Designing a nanobody against an oxidoreductase Fe-S subunit

The target is the Fe-S subunit of an oxidoreductase: MKQYGFYIDSSKCTGCKTCQLSCKDNKDLDVGVNFRRIYEYAGGDWLKEGEIYRQSVYSYYLSIACNHCDEPACTKVCPSGAMHKREDGFVVVDEEVCIGCKYCTMACPYGAPQYNEEKGHMTKCDGCYERVGQGLEPICVGSCPLRALEFGPIAELREKYGTNADVAPLPSSLITKPNIVIKPNRNARPTDDQTGHLANPKEV

The starting nanobody, numbered sequentially along its chain, is: QLQLVESGGGLVQAGGSMRLSCAASRNDEIIIMGWHRQAPGKQRELVAKIIDTFTYYADSVKGRFTISRDNTKNTVYLQMNSLKVEDTAVYYCAAIWRPDLQLYWGQGTQVTVSS

The two are predicted to dock like this:
């Protein structure tokens, strides 16, 4: 089965959240539920060199949703089988089977599963598999005004753009084998960076 | 097989502080560690988790609780400051261990916050 994935160009992304809002509108998501989210990573200092100061401050953005991993921890910890990887490779939640235990939130390195408080079950990005089945691209990809997102067979994206999936603040790609490729911003830090910080923890 | 043992719970007055510890029986291949809590009559909820240097906190504890990990001691900590009566719960250490990618739980430690 062909595995789909996403290309994420952090060198173009401005953090505008159009992808987040278009996904929320298309999926009719309740208040507080967001599938694609924008991570802002920031760092740097004002440096004193003699009598002058120099600025090294930076920030960059990553648009991240479910990465439809090859080794999805969320599926392995789900007691009811609601969280599963489809034969076409998309990881989805059967919301009627979900018991609301939230274990998948603990297990996912990217925070992709979201709890719907009003309905009492988990929900998550499904890769827009119905749109993909009709020959359309995911709504988040089509909505990005800077074309910082691309969707396709992950093998083709990796051949075209390389294999980097390890940019701060994301955890190591070795944990779940996410189906993403990231073009790093010029200020991008490695996954284990301790010099910067996630600037918007309440939004992700 | 991974074993997790919590310690540090007990009785504390509101506004006080407490530090929970969780020792893991192995220090290799643990990829995600965190804390959940379960108040009487409520579902278990995630309080905090740590993956490498990335941390996550539930909204109800942001700014008051800090999770940290000491890999040299196979231990994860939860520093709880400015405790409130509603923080009263059994606190469970949890971890995802790479060889089987299964969720492992500790036995739990009671935290009681009195007014």
């Amino acid at each position: 089965m062909k595995q789909y994935g996403f290309y994420i160009d952090s060198s173009k992304c401005t953090g505008c959240k159009t992808c987040q809002l278009s996904c929320k509108d298309n999926k009719d998501l309740d208040v507080g539920v967001n599938f694609r989210r924008i991570y802002e990573y920031a760092g740097g200092d004002w440096l004193k060199e003699g009598e002058i100061y120099r600025q090294s401050v930076y920030s960059y953005y990553l648009s991240i949703a479910c990465n439809h991993c090859d080794e999805p921890a969320c599926t392995k910890v789900c007691p009811s089988g609601a969280m599963h990887k489809r034969e076409d490779g998309f990881v989805v939640v059967d919301e009627e089977v979900c018991i609301g235990c939230k274990y998948c939130t603990m297990a996912c390195p990217y925070g992709a599963p979201q709890y719907n408080e009003e309905k009492g079950h988990m929900t998550k990005c499904d890769g827009c598999y119905e749109r993909v089945g009709q020959g359309l691209e995911p709504i988040c990809v089509g909505s990005c005004p800077l074309r910082a997102l691309e969707f396709g067979p992950i093998a083709e994206l990796r051949e075209k753009y390389g294999t980097n999936a390890d940019v701060a603040p994301l955890p190591s790609s070795l944990i779940t084998k996410p189906n993403i490729v990231i073009k790093p911003n010029r200020n991008a830090r490695p996954t284990d960076d301790q010099t910067g910080h996630l600037a918007n923890p309440k939004e992700v | 097989q991974l074993q997790l043992v919590e310690s540090g719970g007990g009785l504390v007055q509101a506004g006080g502080s407490m530090r929970l510890s969780c020792a893991a029986s192995r220090n290799d291949e643990i990829i995600i560690m965190g804390w959940h809590r379960q108040a009487p009559g409520k579902q278990r909820e995630l309080v905090a988790k740590i993956i490498d240097t990335f941390t996550y906190y539930a909204d109800s504890v942001k700014g008051r609780f800090t999770i940290s990990r000491d890999n040299t001691k196979n231990t994860v900590y939860l520093q709880m400051n400015s405790l409130k009566v509603e923080d009263t719960a059994v606190y469970y250490c949890a971890a995802i261990w790479r060889p089987d990618l299964q969720l492992y739980w500790g036995q739990g430690t009671q935290v009681t916050v009195s007014s």

All structures and effects on binding described here are a model's predictions, plausible perhaps, but not measured.

The first trial makes the mutation I51L in CDR2, where the binder's Ile51 rests against target Pro109 and Pro171. Computed binding goes down, and the starting design remains the baseline. The model cannot place the variant reliably. Leucine is the same size as isoleucine but branches farther from the backbone, so shape probably matters here.

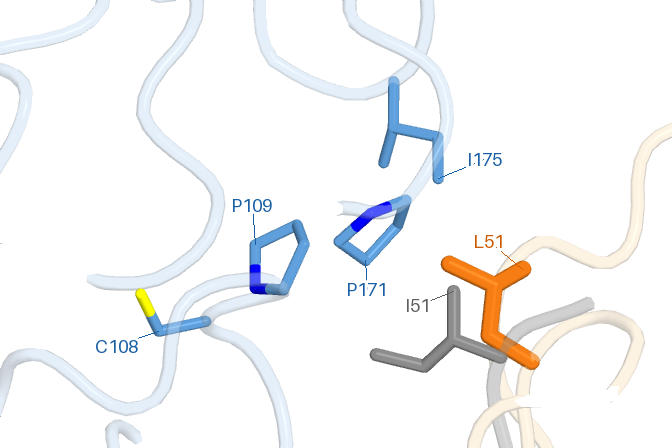
I51L laid onto the earlier pose near target Pro109 and Pro171, with the old side chain gray, the new one orange and target residues blue. Each close-up shows one of several predicted models, with close polar atoms joined by dashes; the discussion ignores those that don't recur across predictions.

Trial 2 tests G34W at a CDR1 glycine that only grazes target Met106. By the model, this variant is less likely to bind. No dependable pose emerges, perhaps because an indole ring cannot fit where there was no side chain.

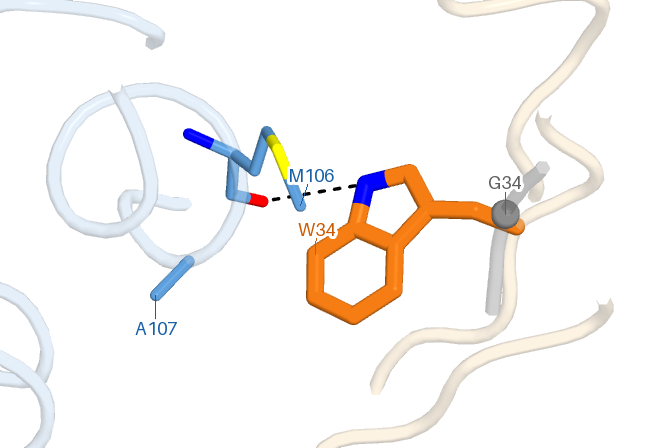
G34W beside target Met106 and Ala107.

In trial 3, I31R replaces a CDR1 isoleucine lying against target Ile175. Computed binding falls. The new contacts are uncertain, but a flexible, charged arginine is plausibly a poor partner for that nonpolar side chain.

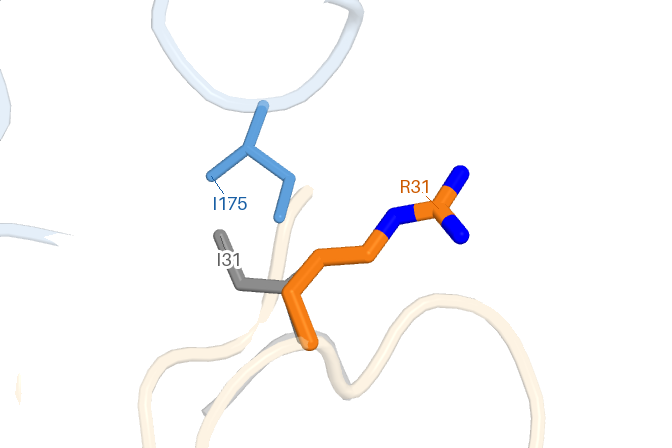
I31R laid onto the earlier pose, with target Ile175.

Trial 4 combines F54R and A94K. The binder's Phe54, in CDR2, contacts target Pro169, while its Ala94, in CDR3, brushes target Met106. The pair lowers computed binding and leaves the pose unresolved. Both mutations bring positive charge toward nonpolar surface, so either could be responsible.

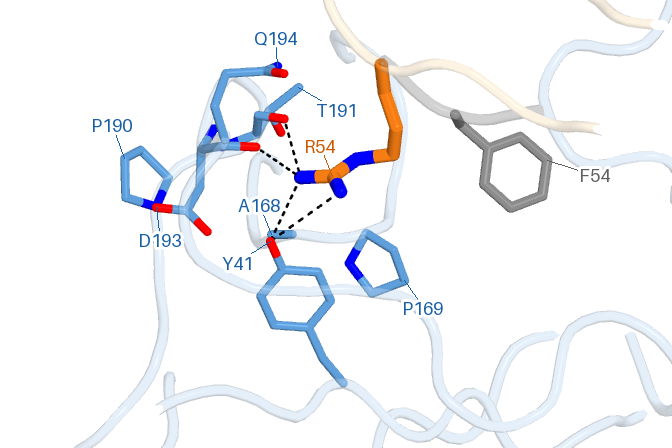
F54R among target Tyr41, Ala168, Pro169 and Gln194.

Trial 5 changes the same alanine near target Met106 on its own, with A94F. The model rates binding as less likely and finds no convincing pose. Since phenylalanine is nonpolar, the difficulty may be a lack of room, which could also apply to lysine.

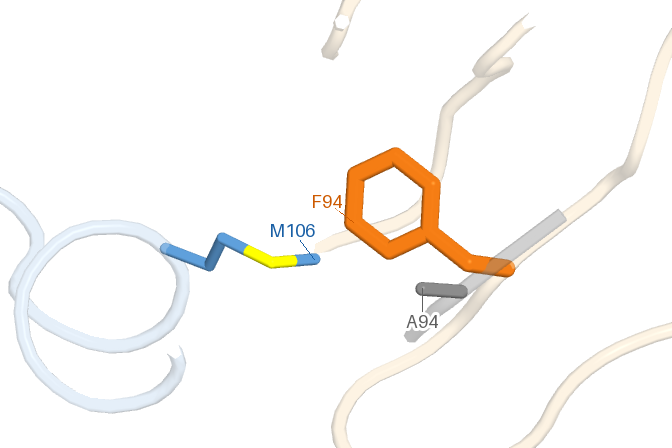
A94F next to target Met106.

Trial 6 makes R98W in CDR3. The binder's Arg98 hydrogen-bonds to the backbone of target Leu174 and leans on target Ile175. Computed binding goes up, and the variant becomes the baseline. Tryptophan gives up the hydrogen bond but keeps the Ile175 contact, while binder Leu101 gains one with target Ala73. This patch appears to value nonpolar contact over that bond.

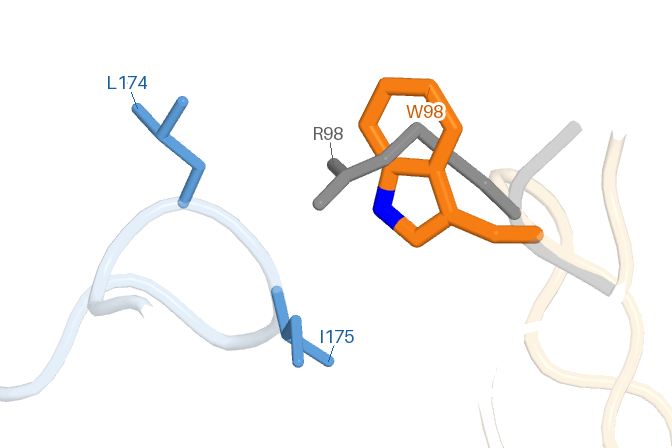
R98W with target Leu174 and Ile175.

In trial 7, L103T alters a CDR3 leucine nestled against target Val77 and Tyr103. Computed binding drops sharply, and the binder can no longer be placed with confidence. Threonine is shorter and more polar, and probably cannot cover these two helical residues as leucine does.

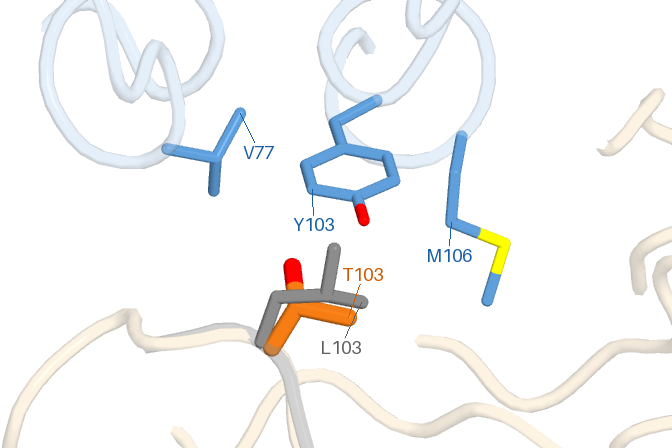
L103T laid onto the earlier pose, with target Val77, Tyr103 and Met106.

Trial 8 tests K49N in CDR2. The binder's Lys49 lies along target Met106 and hydrogen-bonds to the target backbone at Thr105, Met106 and Cys108. The variant is far less likely to bind, by the model. It adopts a different pose, in which asparagine bonds to the backbone of target Cys101 and both bonds to and rests on target Tyr103. Lysine's reach and charged tip, well suited to a cluster of carbonyls, probably anchor the original orientation.

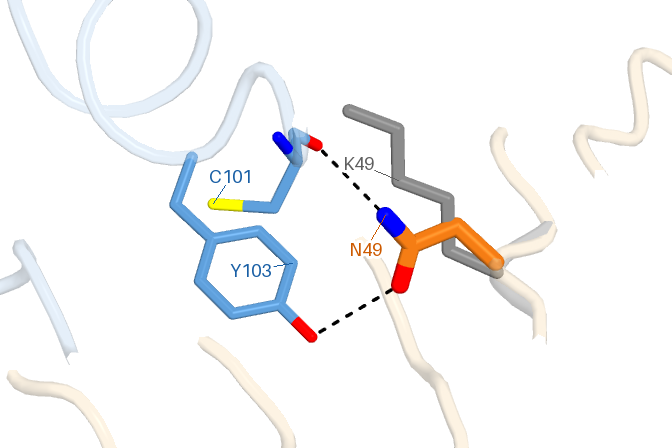
K49N with the old binder laid onto the new pose, near target Cys101 and Tyr103.

Trial 9 pairs I51V with Y56E in CDR2. The isoleucine touches target Pro109 and Pro171, whereas the tyrosine has no consistent partner. Computed binding declines. Valine retains only Pro171, and glutamate skims target Thr105 and Gly111. Binder Thr53 and Phe54 also lose their contacts with target Gln194 and Ala168, respectively. The loop seems to sit more loosely, though neither mutation can be singled out.

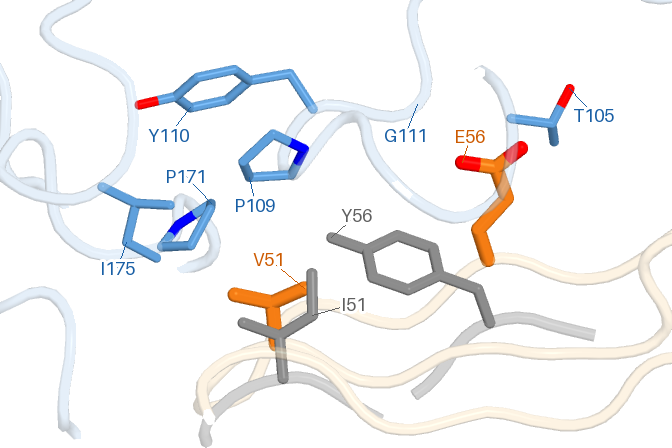
I51V and Y56E with target Thr105, Pro109, Gly111 and Pro171.

Trial 10 makes I32V at a CDR1 residue that presses on target Met106. Computed binding goes down steeply, with no trustworthy pose. Valine is only one carbon smaller, which suggests that this site depends on a closely filled fit.

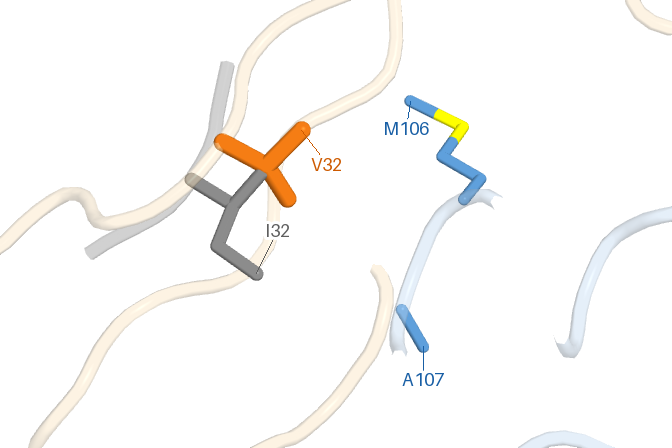
I32V beside target Met106 and Ala107.

Trial 11 applies I31P to the CDR1 isoleucine against target Ile175. The model finds this design much more likely to bind, and it becomes the baseline. Proline preserves the Ile175 contact. In CDR3, binder Leu101 now reaches target Glu71, and binder Gln102 meets target Lys76 and hydrogen-bonds to its backbone. Unlike arginine, proline keeps the site nonpolar, and its ring may hold CDR1 in a shape that helps the neighboring loop settle.

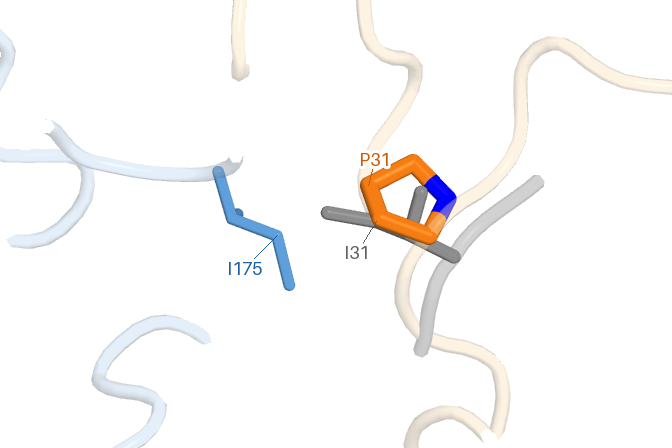
I31P beside target Ile175.

Trial 12 combines I51Y, at the contact with target Pro109 and Pro171, and F54L, at the contact with target Pro169. Computed binding falls a long way. Tyrosine lies against target Pro171 and Ile175 and bonds to the backbone of target Ser172, while leucine makes only glancing contacts. Binder Leu46, Lys49 and Tyr56 gain contact with target Thr105, but binder Thr53 leaves target Gln194 and binder Gln102 leaves target Lys76. The bulky tyrosine may shift the binder, although its effect is not isolated.

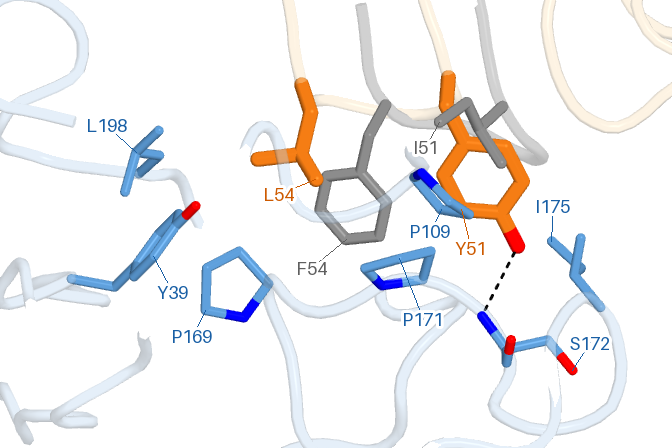
I51Y and F54L with target Pro109, Pro169, Pro171, Ser172 and Ile175.

In trial 13, T53Y replaces the CDR2 threonine touching target Gln194, and A95Y replaces a CDR3 alanine at the fringe of target Met106. Binding becomes far less likely, by the model, and no clear pose is found. Either aromatic ring could crowd a site that held a small residue.

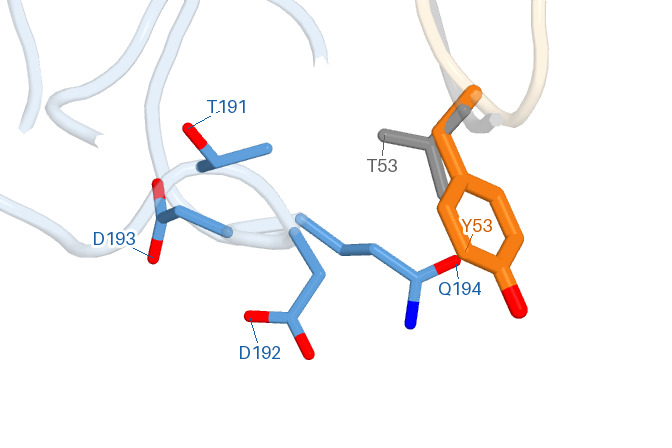
T53Y near target Thr191, Asp192, Asp193 and Gln194.

Trial 14 tests I96L in CDR3, where the isoleucine sits on target Ala107. Computed binding decreases. Leucine contacts target Ala73 instead, while binder Ile32 gains target Pro109 and binder Leu103 gains target Met106. These additions apparently do not make up for isoleucine's fit against Ala107.

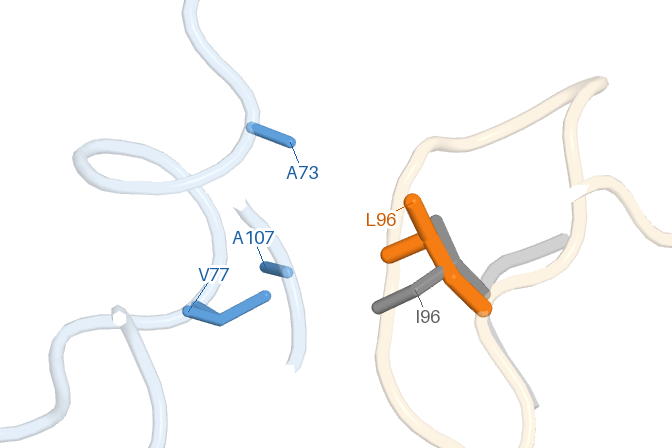
I96L with target Ala73, Val77 and Ala107.

Trial 15 makes D52G and W98L. The CDR2 aspartate lightly touches target Pro171, Ser172 and Thr191, and the CDR3 tryptophan covers target Leu174 and Ile175. Computed binding rises, so both mutations enter the baseline. Leucine keeps the Ile175 contact, glycine has no regular partner, and binder Thr53 gains a hydrogen bond to the backbone of target Asp193. Glycine may let CDR2 adjust while leucine supplies enough nonpolar surface, but their contributions cannot be separated.

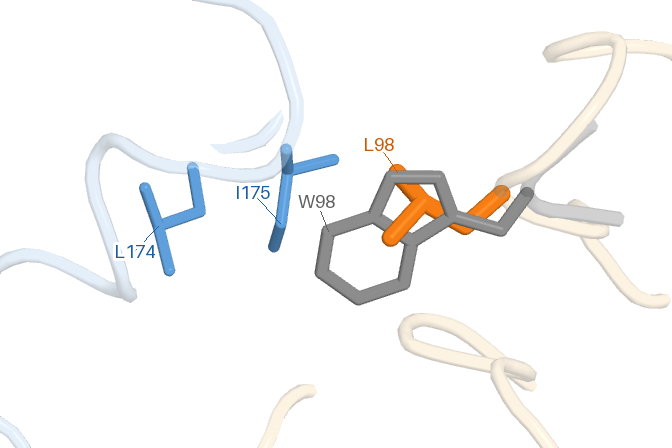
W98L with target Leu174 and Ile175.

Trial 16 brings together I51V and F54L. In this baseline the isoleucine contacts target Pro109 and Pro171, and the phenylalanine contacts target Tyr41, Ala168 and Pro169. By the model, the variant is more likely to bind, and both mutations are kept. Valine holds Pro109 and Pro171, and leucine spans Pro169 and Pro171. Binder Ile32 gains target Pro109, although binder Thr53 loses target Asp193 and Gln194. Each mutation appeared earlier in a pair that lowered computed binding, so their value probably depends on the surrounding residues.

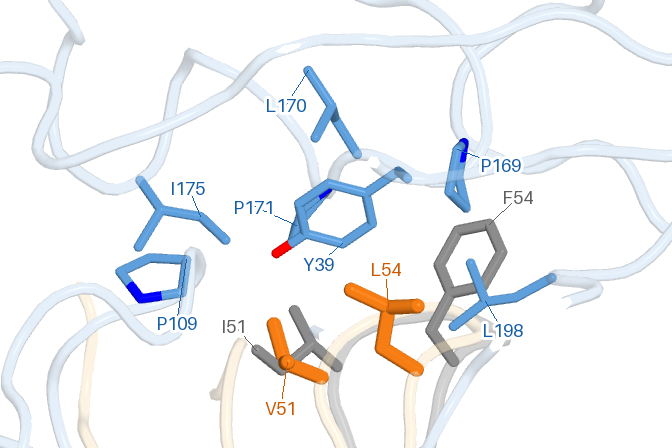
I51V and F54L with target Pro109, Pro169 and Pro171.

Trial 17 tests L54K with A95Y. The leucine lies across target Pro169 and Pro171, and the alanine just reaches target Met106. Computed binding goes down markedly. Neither new residue keeps a stable contact with the target. Lysine may suit the proline surface poorly, and tyrosine, present in another large loss in trial 13, may be too big.

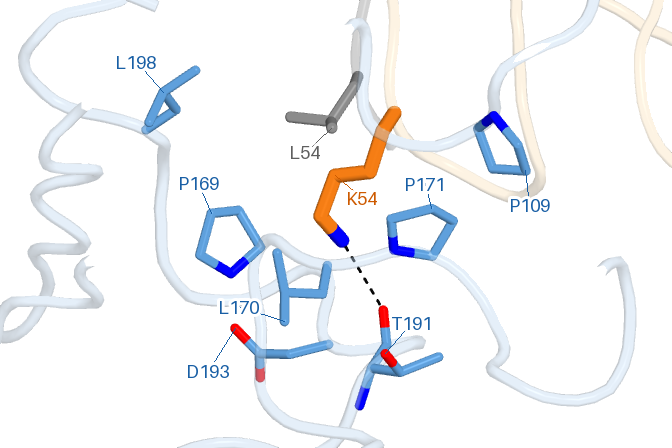
L54K near target Pro169, Pro171 and Asp193.

Trial 18 combines G34Y, at the CDR1 glycine that grazes target Met106, with I96W, at the CDR3 contact with target Ala107. The model judges binding much less likely and offers no reliable pose. Added bulk beside this target helix is a likely cause, in keeping with G34W, though either mutation could account for it.

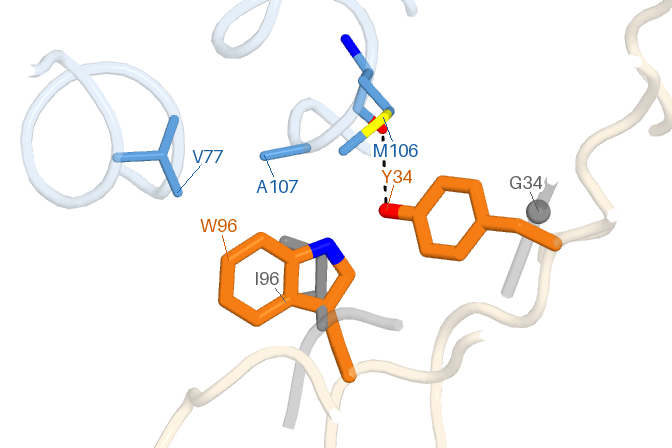
G34Y and I96W with target Val77, Met106 and Ala107.

The best design is the baseline from trial 16, which carries I31P, I51V, D52G, F54L and R98L relative to the start. Its computed binding is far higher than the starting design's, and its interface is predicted with confidence. Its sequence is: QLQLVESGGGLVQAGGSMRLSCAASRNDEIPIMGWHRQAPGKQRELVAKIVGTLTYYADSVKGRFTISRDNTKNTVYLQMNSLKVEDTAVYYCAAIWLPDLQLYWGQGTQVTVSS

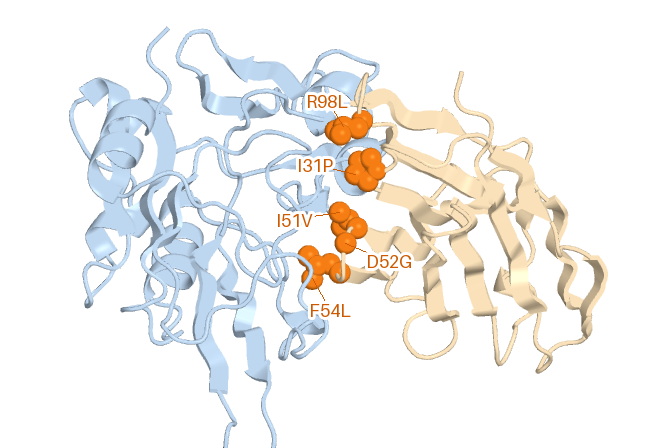
The whole final complex, with the target pale blue, the binder pale orange and side chains that differ from the start as orange spheres.

The predictions favor a mostly nonpolar, closely fitted binder with a polar anchor. That anchor is binder Lys49, whose long side chain bonds to the target backbone at Thr105, Met106 and Cys108. Nearby, isoleucines at binder positions 32 and 96 fit against target Ala107, and binder Leu103 covers target Val77 and Tyr103. The binder's His36 and Trp105 add contacts with target Met106 and Tyr103, and its Leu101 and Gln102 engage target Lys76, though none of these is varied.

Against target Ile175, the model prefers proline at binder position 31 and a nonpolar residue at 98. Against target Pro109, Pro169 and Pro171, it favors the aliphatic binder pair Val51 and Leu54, in a loop that also carries Gly52. The predictions argue against bulky residues at binder positions 34, 94 and 95, charges facing the nonpolar patches, and shorter side chains at binder positions 32, 49 and 103.